# Designing a minibinder for a Fusarium RanBP2-type domain-containing protein

The target is a RanBP2-type domain-containing protein from the Fusarium oxysporum species complex.

Target sequence: MPFNTLTPVVRGDHTHWRCCKLINGNICDTKNPMTDKTCSVCGIDRGIRSVALASNEDMLGVLASVDSEGREMWYYSITTNGTS

Starting binder sequence: SKSEEEEEEYERFVIIMADLLFIVDEVAKSGKLDESIKKKIRRKLEELKELIEMFRDEIKEWLEYLKVMMKKFGIKKEIIKEILELFKEILKEN

Predicted starting complex, target first:
């Protein structure tokens, strides 16, 4: 059985990230391309707990940590790995 | 000012949070909450409970986020209530 993976390598199908900032009970929910480090609506930088998305908005994983060199470590779910 | 231990524990917290979110996504897609899924949720909540002293405010914020996401994913109100009761049951201290 495969395990979920924690990796600095961005999956090829990981094209977007969802801003999940919670403001007064509302999720920002803005889909941003991975080429943008900052959410286009709320202005926060991509950070821990951001959700990894495929272009079809399938949830792929979560940004789990950023190491001391600034590398983003993504925790990808194998159960949502149907497009690879 | 966080210790190396706290940074490792925070990563563990985020992974537990992610696993619960993946389980909620599974519930949304299937439309049901069977005993197999409940067991997965319970196991993850027991792991989260180990972190409650260190990350109480973060856990509260994440649970509110998860509640919002369950509604957004279209999970039936009765199922959401069951899941929230599991959260209360397991994360409550006696």
């Amino acid at each position: 059985m495969p395990f979920n993976t924690l990796t600095p390598v961005v999956r090829g199908d990981h094209t977007h990230w969802r801003c999940c900032k919670l403001i007064n009970g509302n999720i920002c929910d803005t889909k941003n391309p991975m080429t943008d480090k900052t959410c286009s609506v709320c202005g926060i930088d991509r950070g821990i707990r951001s959700v990894a998305l495929a272009s079809n908005e399938d949830m792929l994983g979560v940004l789990a940590s950023v190491d001391s060199e600034g590398r983003e470590m993504w925790y990808y779910s194998i159960t949502t790995n149907g497009t690879s | 000012s966080k210790s190396e231990e706290e940074e490792e524990e925070y990563e563990r917290f985020v992974i537990i949070m992610a696993d619960l979110l993946f389980i909620v996504d599974e519930v949304a897609k299937s439309g049901k909450l069977d005993e197999s899924i409940k067991k997965k949720i319970r196991r993850k909540l027991e792991e989260l409970k180990e972190l409650i002293e260190m990350f109480r405010d973060e856990i509260k914020e994440w649970l509110e986020y998860l509640k919002v996401m369950m509604k957004k994913f279209g999970i039936k109100k009765e199922i959401i209530k069951e899941i929230l009761e599991l959260f209360k049951e397991i994360l409550k201290e006696n």

All structures and binding effects described here are computed, not measured.

## Design 1: Ala18Ile

What does Ala18Ile, in the binder's first helix, do to the starting design?

Result: The modelled interface improves, and this design becomes the incumbent, the best so far and the base for further mutations. Isoleucine keeps alanine's contacts with target Val62 and Tyr75 and also reaches Ala64, probably covering these hydrophobic strand residues more fully. Other contacts rearrange too: binder Tyr65 gains a hydrogen bond to the backbone of target Arg49, while binder Glu11 loses its bond to target Ser65.

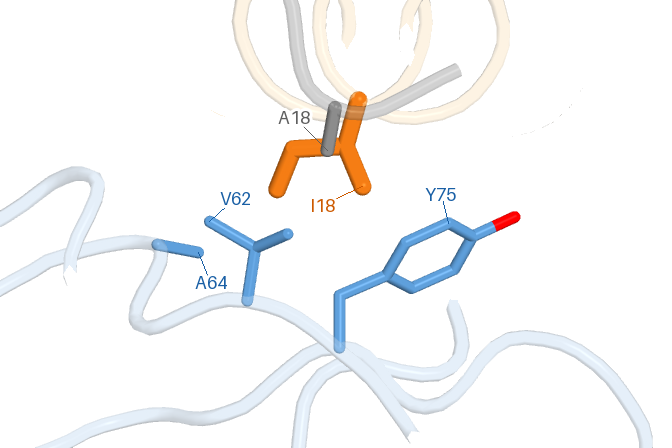
Ala18Ile, with the old side chain in gray, the new one in orange, and target Val62, Ala64 and Tyr75 in blue. In every panel, a dashed line is a polar contact in that particular model; some don't hold up in repeat predictions, and the text doesn't count them.

## Design 2: Val68Phe

How does Val68Phe, in the binder's third helix, fare?

Result: It is predicted to be harmless but no help, so the incumbent stays. Valine touches target Leu22, Asn26 and Ile27, whereas phenylalanine meets only Ile27. A larger side chain need not cover more of a loop.

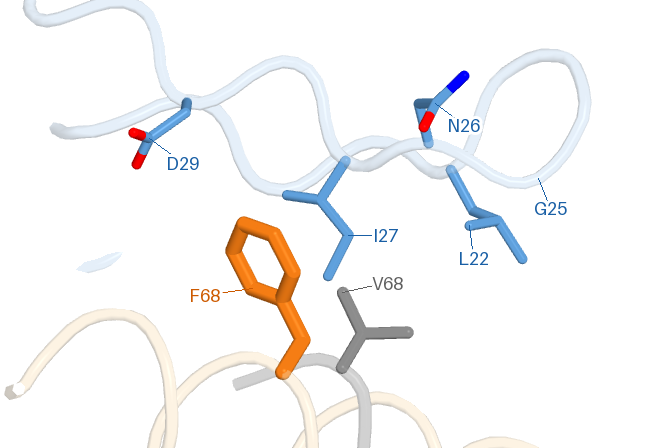
Val68Phe beside target Leu22, Asn26 and Ile27.

## Design 3: Glu11Gln, Asp19Gly, Phe22Leu and Glu61Gln

What happens when the binder combines Glu11Gln, Asp19Gly, Phe22Leu and Glu61Gln?

Result: The design is far less likely to bind, by the model, and is dropped. No reliable bound arrangement emerges. In the incumbent, Asp19 hydrogen-bonds to target Tyr75, binder Phe22 lies against that same tyrosine, and binder Glu61 forms a salt bridge with target Arg49. Disturbing any of these could matter, as could glycine's tendency to loosen helices.

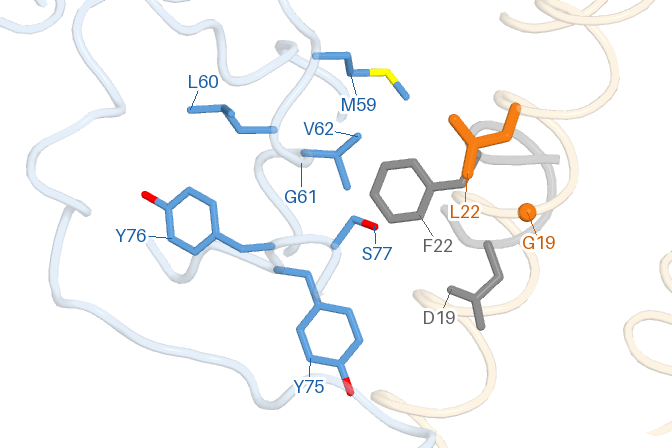
Phe22Leu and Asp19Gly with target Met59, Gly61, Tyr75 and Ser77.

## Design 4: Phe87Trp

Does Phe87Trp, in the binder's fourth helix, make a difference?

Result: It is about level by the score and is not adopted. Neither aromatic side chain makes lasting contact with the target, which probably explains the tie.

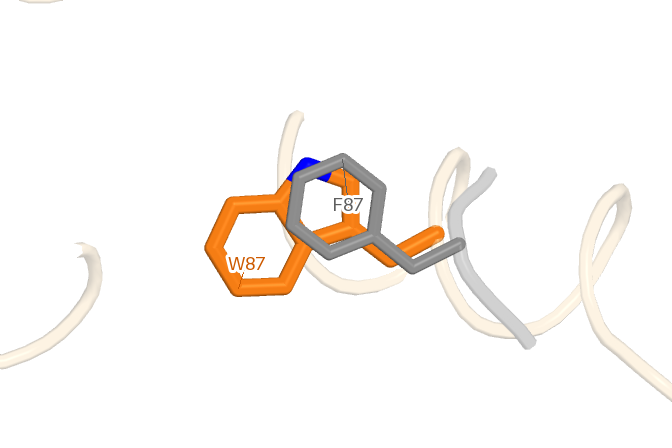
Phe87Trp, with no target residue near enough to draw.

## Design 5: Ile15Thr, Leu21Tyr, Glu64Leu and Phe73Val

How does the binder respond to Ile15Thr, Leu21Tyr, Glu64Leu and Phe73Val together?

Result: The modelled interface deteriorates, and the incumbent stands. Binder Thr15 reaches target Leu6, binder Tyr21 reaches target Val62, and binder Leu64 settles against target Leu22. However, binder Met69 leaves target Cys20 and Ile27, binder Tyr65 loses its hydrogen bond, and position 73 no longer brushes target Met59. The losses may outweigh the gains, but no single mutation can be blamed.

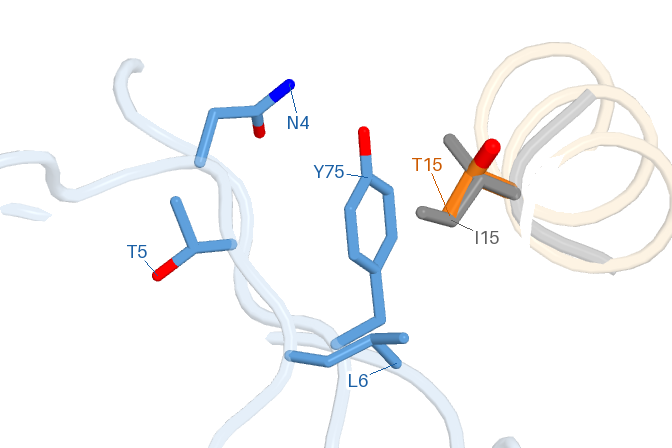
Ile15Thr near target Asn4, Leu6 and Tyr75.

## Design 6: Phe22Ser

What is the effect of Phe22Ser in the binder's first helix?

Result: It is predicted to diminish binding sharply, so phenylalanine stays. The ring spans target Met59, Gly61, Tyr75, Tyr76 and Ser77, and with serine the binder cannot be placed with confidence. A small polar side chain presumably cannot cover this broad surface.

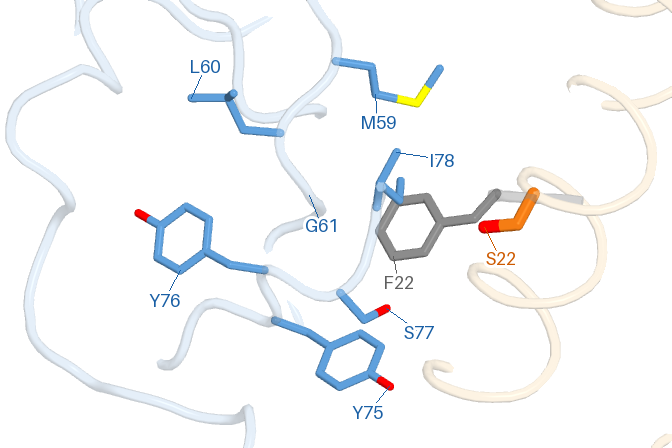
Phe22Ser facing target Met59, Gly61, Tyr75, Tyr76 and Ser77.

## Design 7: Tyr65Glu

What follows from Tyr65Glu in the binder's third helix?

Result: The design is far inferior by the score and is discarded. Tyrosine rests against target Cys20 and Arg49 and hydrogen-bonds to the latter's backbone, while glutamate yields no dependable complex. Although an acid could in principle pair with arginine, it apparently cannot replace the ring's packing.

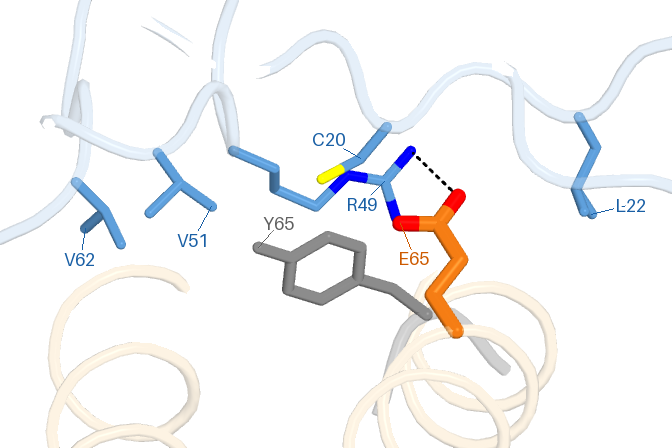
Tyr65Glu with target Cys20, Leu22 and Arg49.

## Design 8: Glu11Ala

Does shortening a side chain in the binder's first helix with Glu11Ala matter?

Result: Predicted binding is essentially unchanged, and the incumbent remains. Alanine touches target Leu6 as glutamate does, suggesting that the acidic group contributes little here.

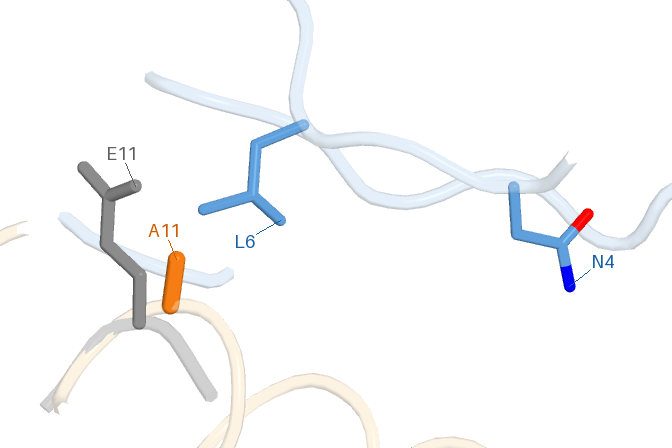
Glu11Ala near target Asn4 and Leu6.

## Design 9: Glu64Arg

What does the charge reversal Glu64Arg do in the binder's third helix?

Result: It is predicted to be very harmful and is rejected. Glutamate only grazes target Leu22, and arginine finds no stable partner. Binder Val68 also loses target Asn26, and binder Lys72 loses target Ile27, but these modest changes do not explain so large an effect. Unfavorable electrostatics is one possibility.

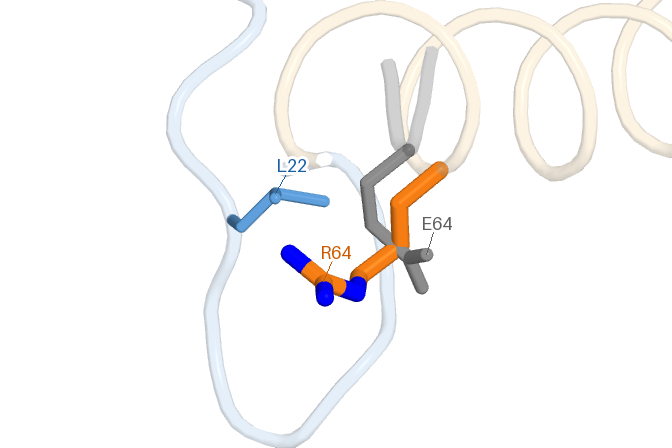
Glu64Arg beside target Leu22.

## Design 10: Ile18Phe

How does Ile18Phe, which adds a ring to the binder's first helix, compare?

Result: The design is about as likely to bind, by the model, so isoleucine is retained. Phenylalanine keeps target Val62 and Tyr75 but trades Ala64 for Met59, Leu60 and Gly61. The binder shifts, regaining the hydrogen bond to target Ser65 and losing the one to the backbone of target Arg49. The gains and losses seem to cancel.

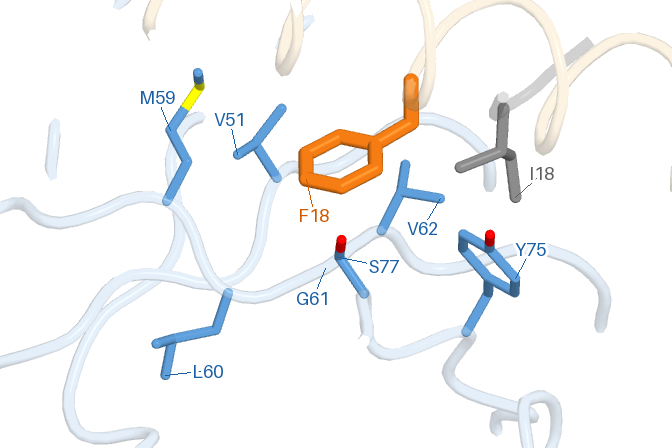
Ile18Phe among target Met59, Leu60, Gly61, Val62 and Tyr75.

## Design 11: Val14Phe, Ile18Gln, Trp62Phe and Lys72Met

What comes of combining binder mutations Val14Phe, Ile18Gln, Trp62Phe and Lys72Met?

Result: The modelled interface deteriorates severely, and the incumbent holds. No trustworthy complex is predicted, so the explanation rests on the old contacts. Phenylalanine at 14 may crowd target Ala64, and glutamine brings a polar group to the hydrophobic patch around target Val62. The other mutations alter side chains that lean on target Arg49, Ile27 and Asp29. Their effects cannot be separated.

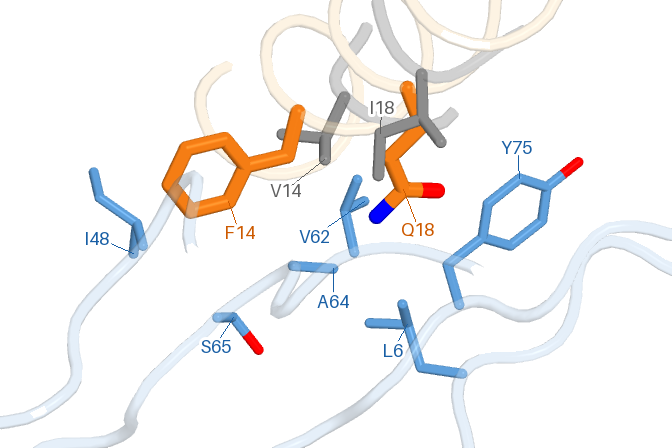
Ile18Gln and Val14Phe with target Ile48, Val62, Ala64 and Tyr75.

## Design 12: Asp19Phe

How does Asp19Phe, in the binder's first helix, turn out?

Result: Predicted binding diminishes greatly, so aspartate stays. Aspartate both touches and hydrogen-bonds to target Tyr75, whereas phenylalanine contacts target Phe3 instead. Some contacts made by the binder's third helix disappear as well. The polar link to the tyrosine appears more valuable than the new hydrophobic contact.

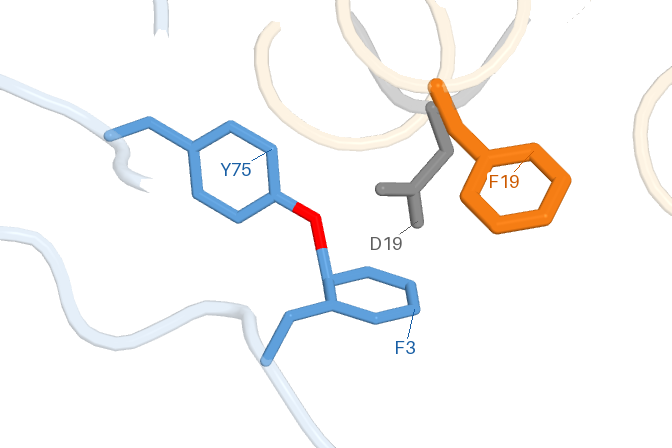
Asp19Phe with target Phe3 and Tyr75.

## Design 13: Glu11Arg

What does reversing a charge in the binder's first helix with Glu11Arg do?

Result: The mutation is predicted to be harmless, without displacing the incumbent. Arginine lies against target Leu6, like glutamate and alanine, so this position seems tolerant of both size and charge.

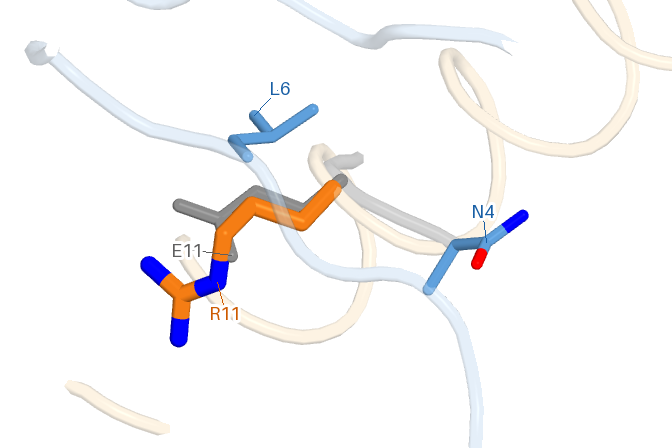
Glu11Arg beside target Asn4 and Leu6.

## Design 14: Ile15Leu

Does Ile15Leu, a swap of isomers in the binder's first helix, change anything?

Result: It is predicted to boost binding and gives the new incumbent. Leucine keeps the contact with target Tyr75 and adds Leu6, while binder Trp62 picks up target Ile48. Threonine also reaches target Leu6 in the inferior Design 5, so that contact is no guarantee. Leucine's hydrophobic shape and preference for helices may both help.

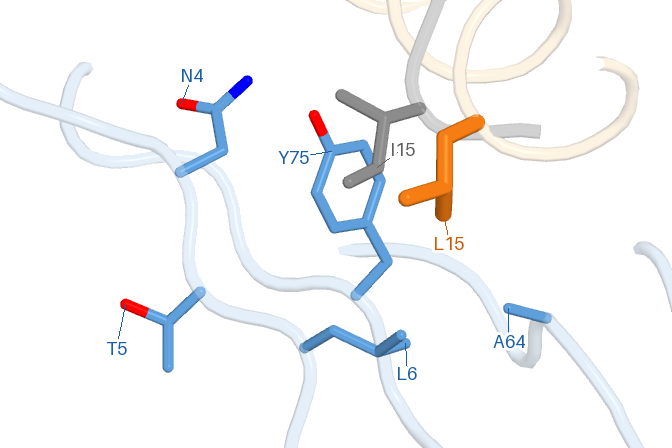
Ile15Leu near target Leu6, Ala64 and Tyr75.

## Design 15: Val14Ala, Ile18Leu, Glu61Asp and Phe73His

How does the new incumbent fare with Val14Ala, Ile18Leu, Glu61Asp and Phe73His?

Result: By the model it becomes much less likely to bind, and none of these mutations is kept. Its position on the target is uncertain. Alanine may fall short of target Ile48 and Ala64, and aspartate may be too short for the salt bridge to target Arg49. Leucine changes the shape offered to target Val62, and histidine adds polarity near target Met59. Any of these could contribute.

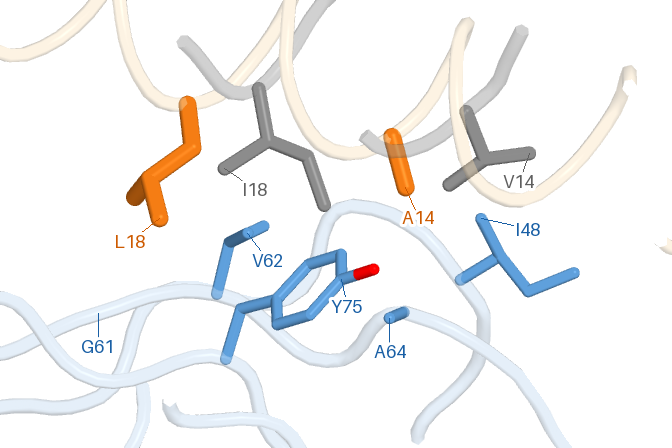
Ile18Leu and Val14Ala facing target Ile48, Val62, Ala64 and Tyr75.

## Design 16: Glu11Leu, Asp25Lys, Ile52Lys and Tyr65Phe

What is the joint effect of binder mutations Glu11Leu, Asp25Lys, Ile52Lys and Tyr65Phe?

Result: The design is superior by the score and becomes the incumbent. Binder Leu11 meets target Ala64 in place of Leu6, and binder Lys25 maintains contact with target Met59. Lys52, in the binder's second helix, has no persistent target partner. Binder Phe65 still rests on target Cys20 and Arg49 without tyrosine's hydrogen bond, suggesting that the ring matters more than the hydroxyl. The credit belongs to the set as a whole.

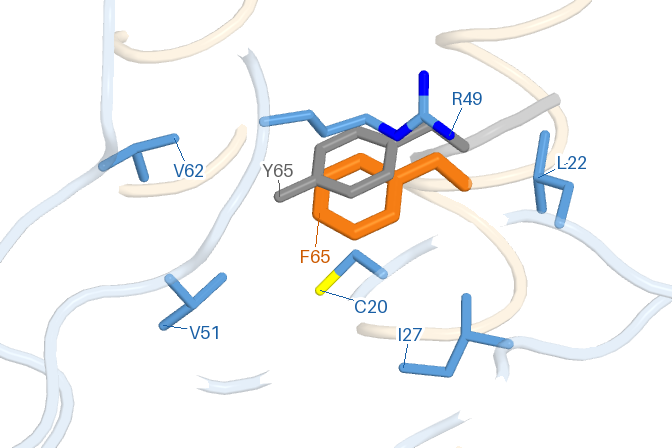
Tyr65Phe among target Cys20, Leu22, Ile27 and Arg49.

## Design 17: Ile79His

What happens with Ile79His in the binder's fourth helix?

Result: The modelled interface holds steady, and the incumbent is kept. Neither residue consistently engages the target, much as at position 87 in the same helix.

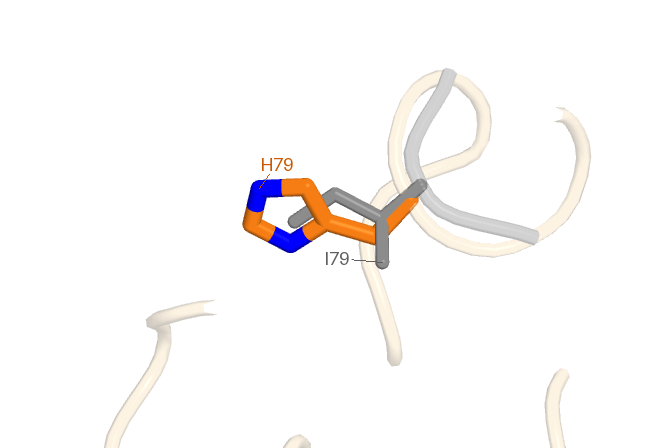
Ile79His, with no target residue within drawing range.

## Design 18: Val14Thr

How does Val14Thr affect the binder's first helix and its fit to the target?

Result: The mutation is predicted to be neutral, and valine stays. Threonine keeps the contact with target Ala64 but loses Ile48. Its branched shape resembles valine's, which may explain why the added hydroxyl is tolerated.

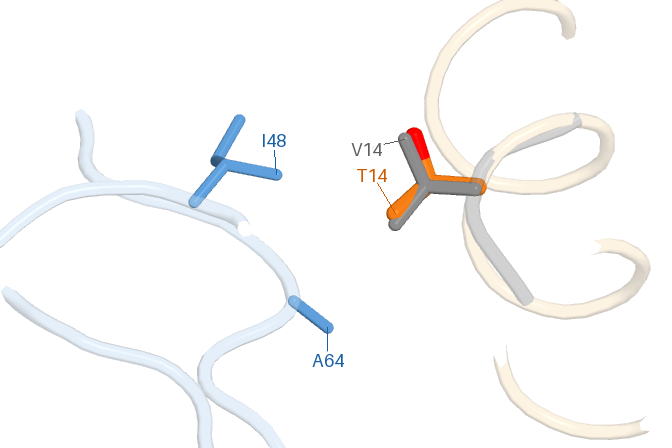
Val14Thr beside target Ile48 and Ala64.

## The best design

Design 16 is the best overall, far superior to the start by the score, with a confidently predicted interface. It carries Glu11Leu, Ile15Leu, Ala18Ile, Asp25Lys, Ile52Lys and Tyr65Phe.

Final binder sequence: SKSEEEEEEYLRFVLIMIDLLFIVKEVAKSGKLDESIKKKIRRKLEELKELKEMFRDEIKEWLEFLKVMMKKFGIKKEIIKEILELFKEILKEN

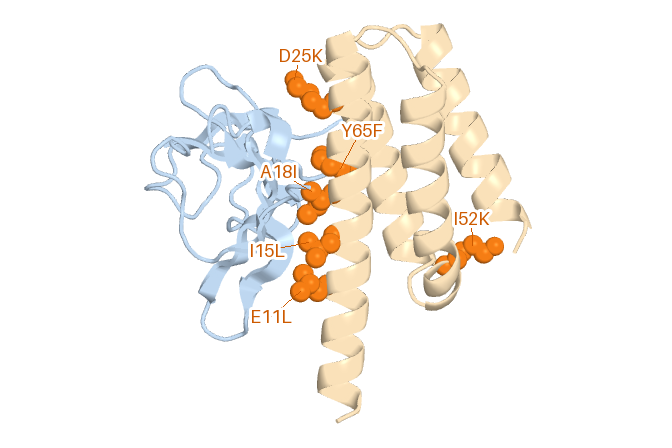
The final complex, with the target in pale blue, the binder in pale orange, and side chains that differ from the start as orange spheres.

## What this target wants from a binder

The predictions favor an interface carried by the binder's first and third helices. On the first, they favor hydrophobic side chains over the target's Leu6, Val62, Ala64 and Tyr75: leucine at 15, isoleucine or phenylalanine rather than alanine at 18, and a compact branched residue at 14, where threonine also serves. They also favor aspartate at 19 to hydrogen-bond with target Tyr75, and phenylalanine at 22 to cover the surface between target Met59 and Ser77.

On the third helix, the favored design sets an aromatic ring at 65 against target Cys20 and Arg49. It retains salt bridges from binder Glu61 to target Arg49 and from binder Lys72 to target Asp29, although neither is tested alone. Binder positions 11, 68, 79 and 87 tolerate the single substitutions tried.

The clearest things to avoid are serine at 22, glutamate at 65, phenylalanine at 19 and arginine at 64, each of which alone sharply diminishes predicted binding.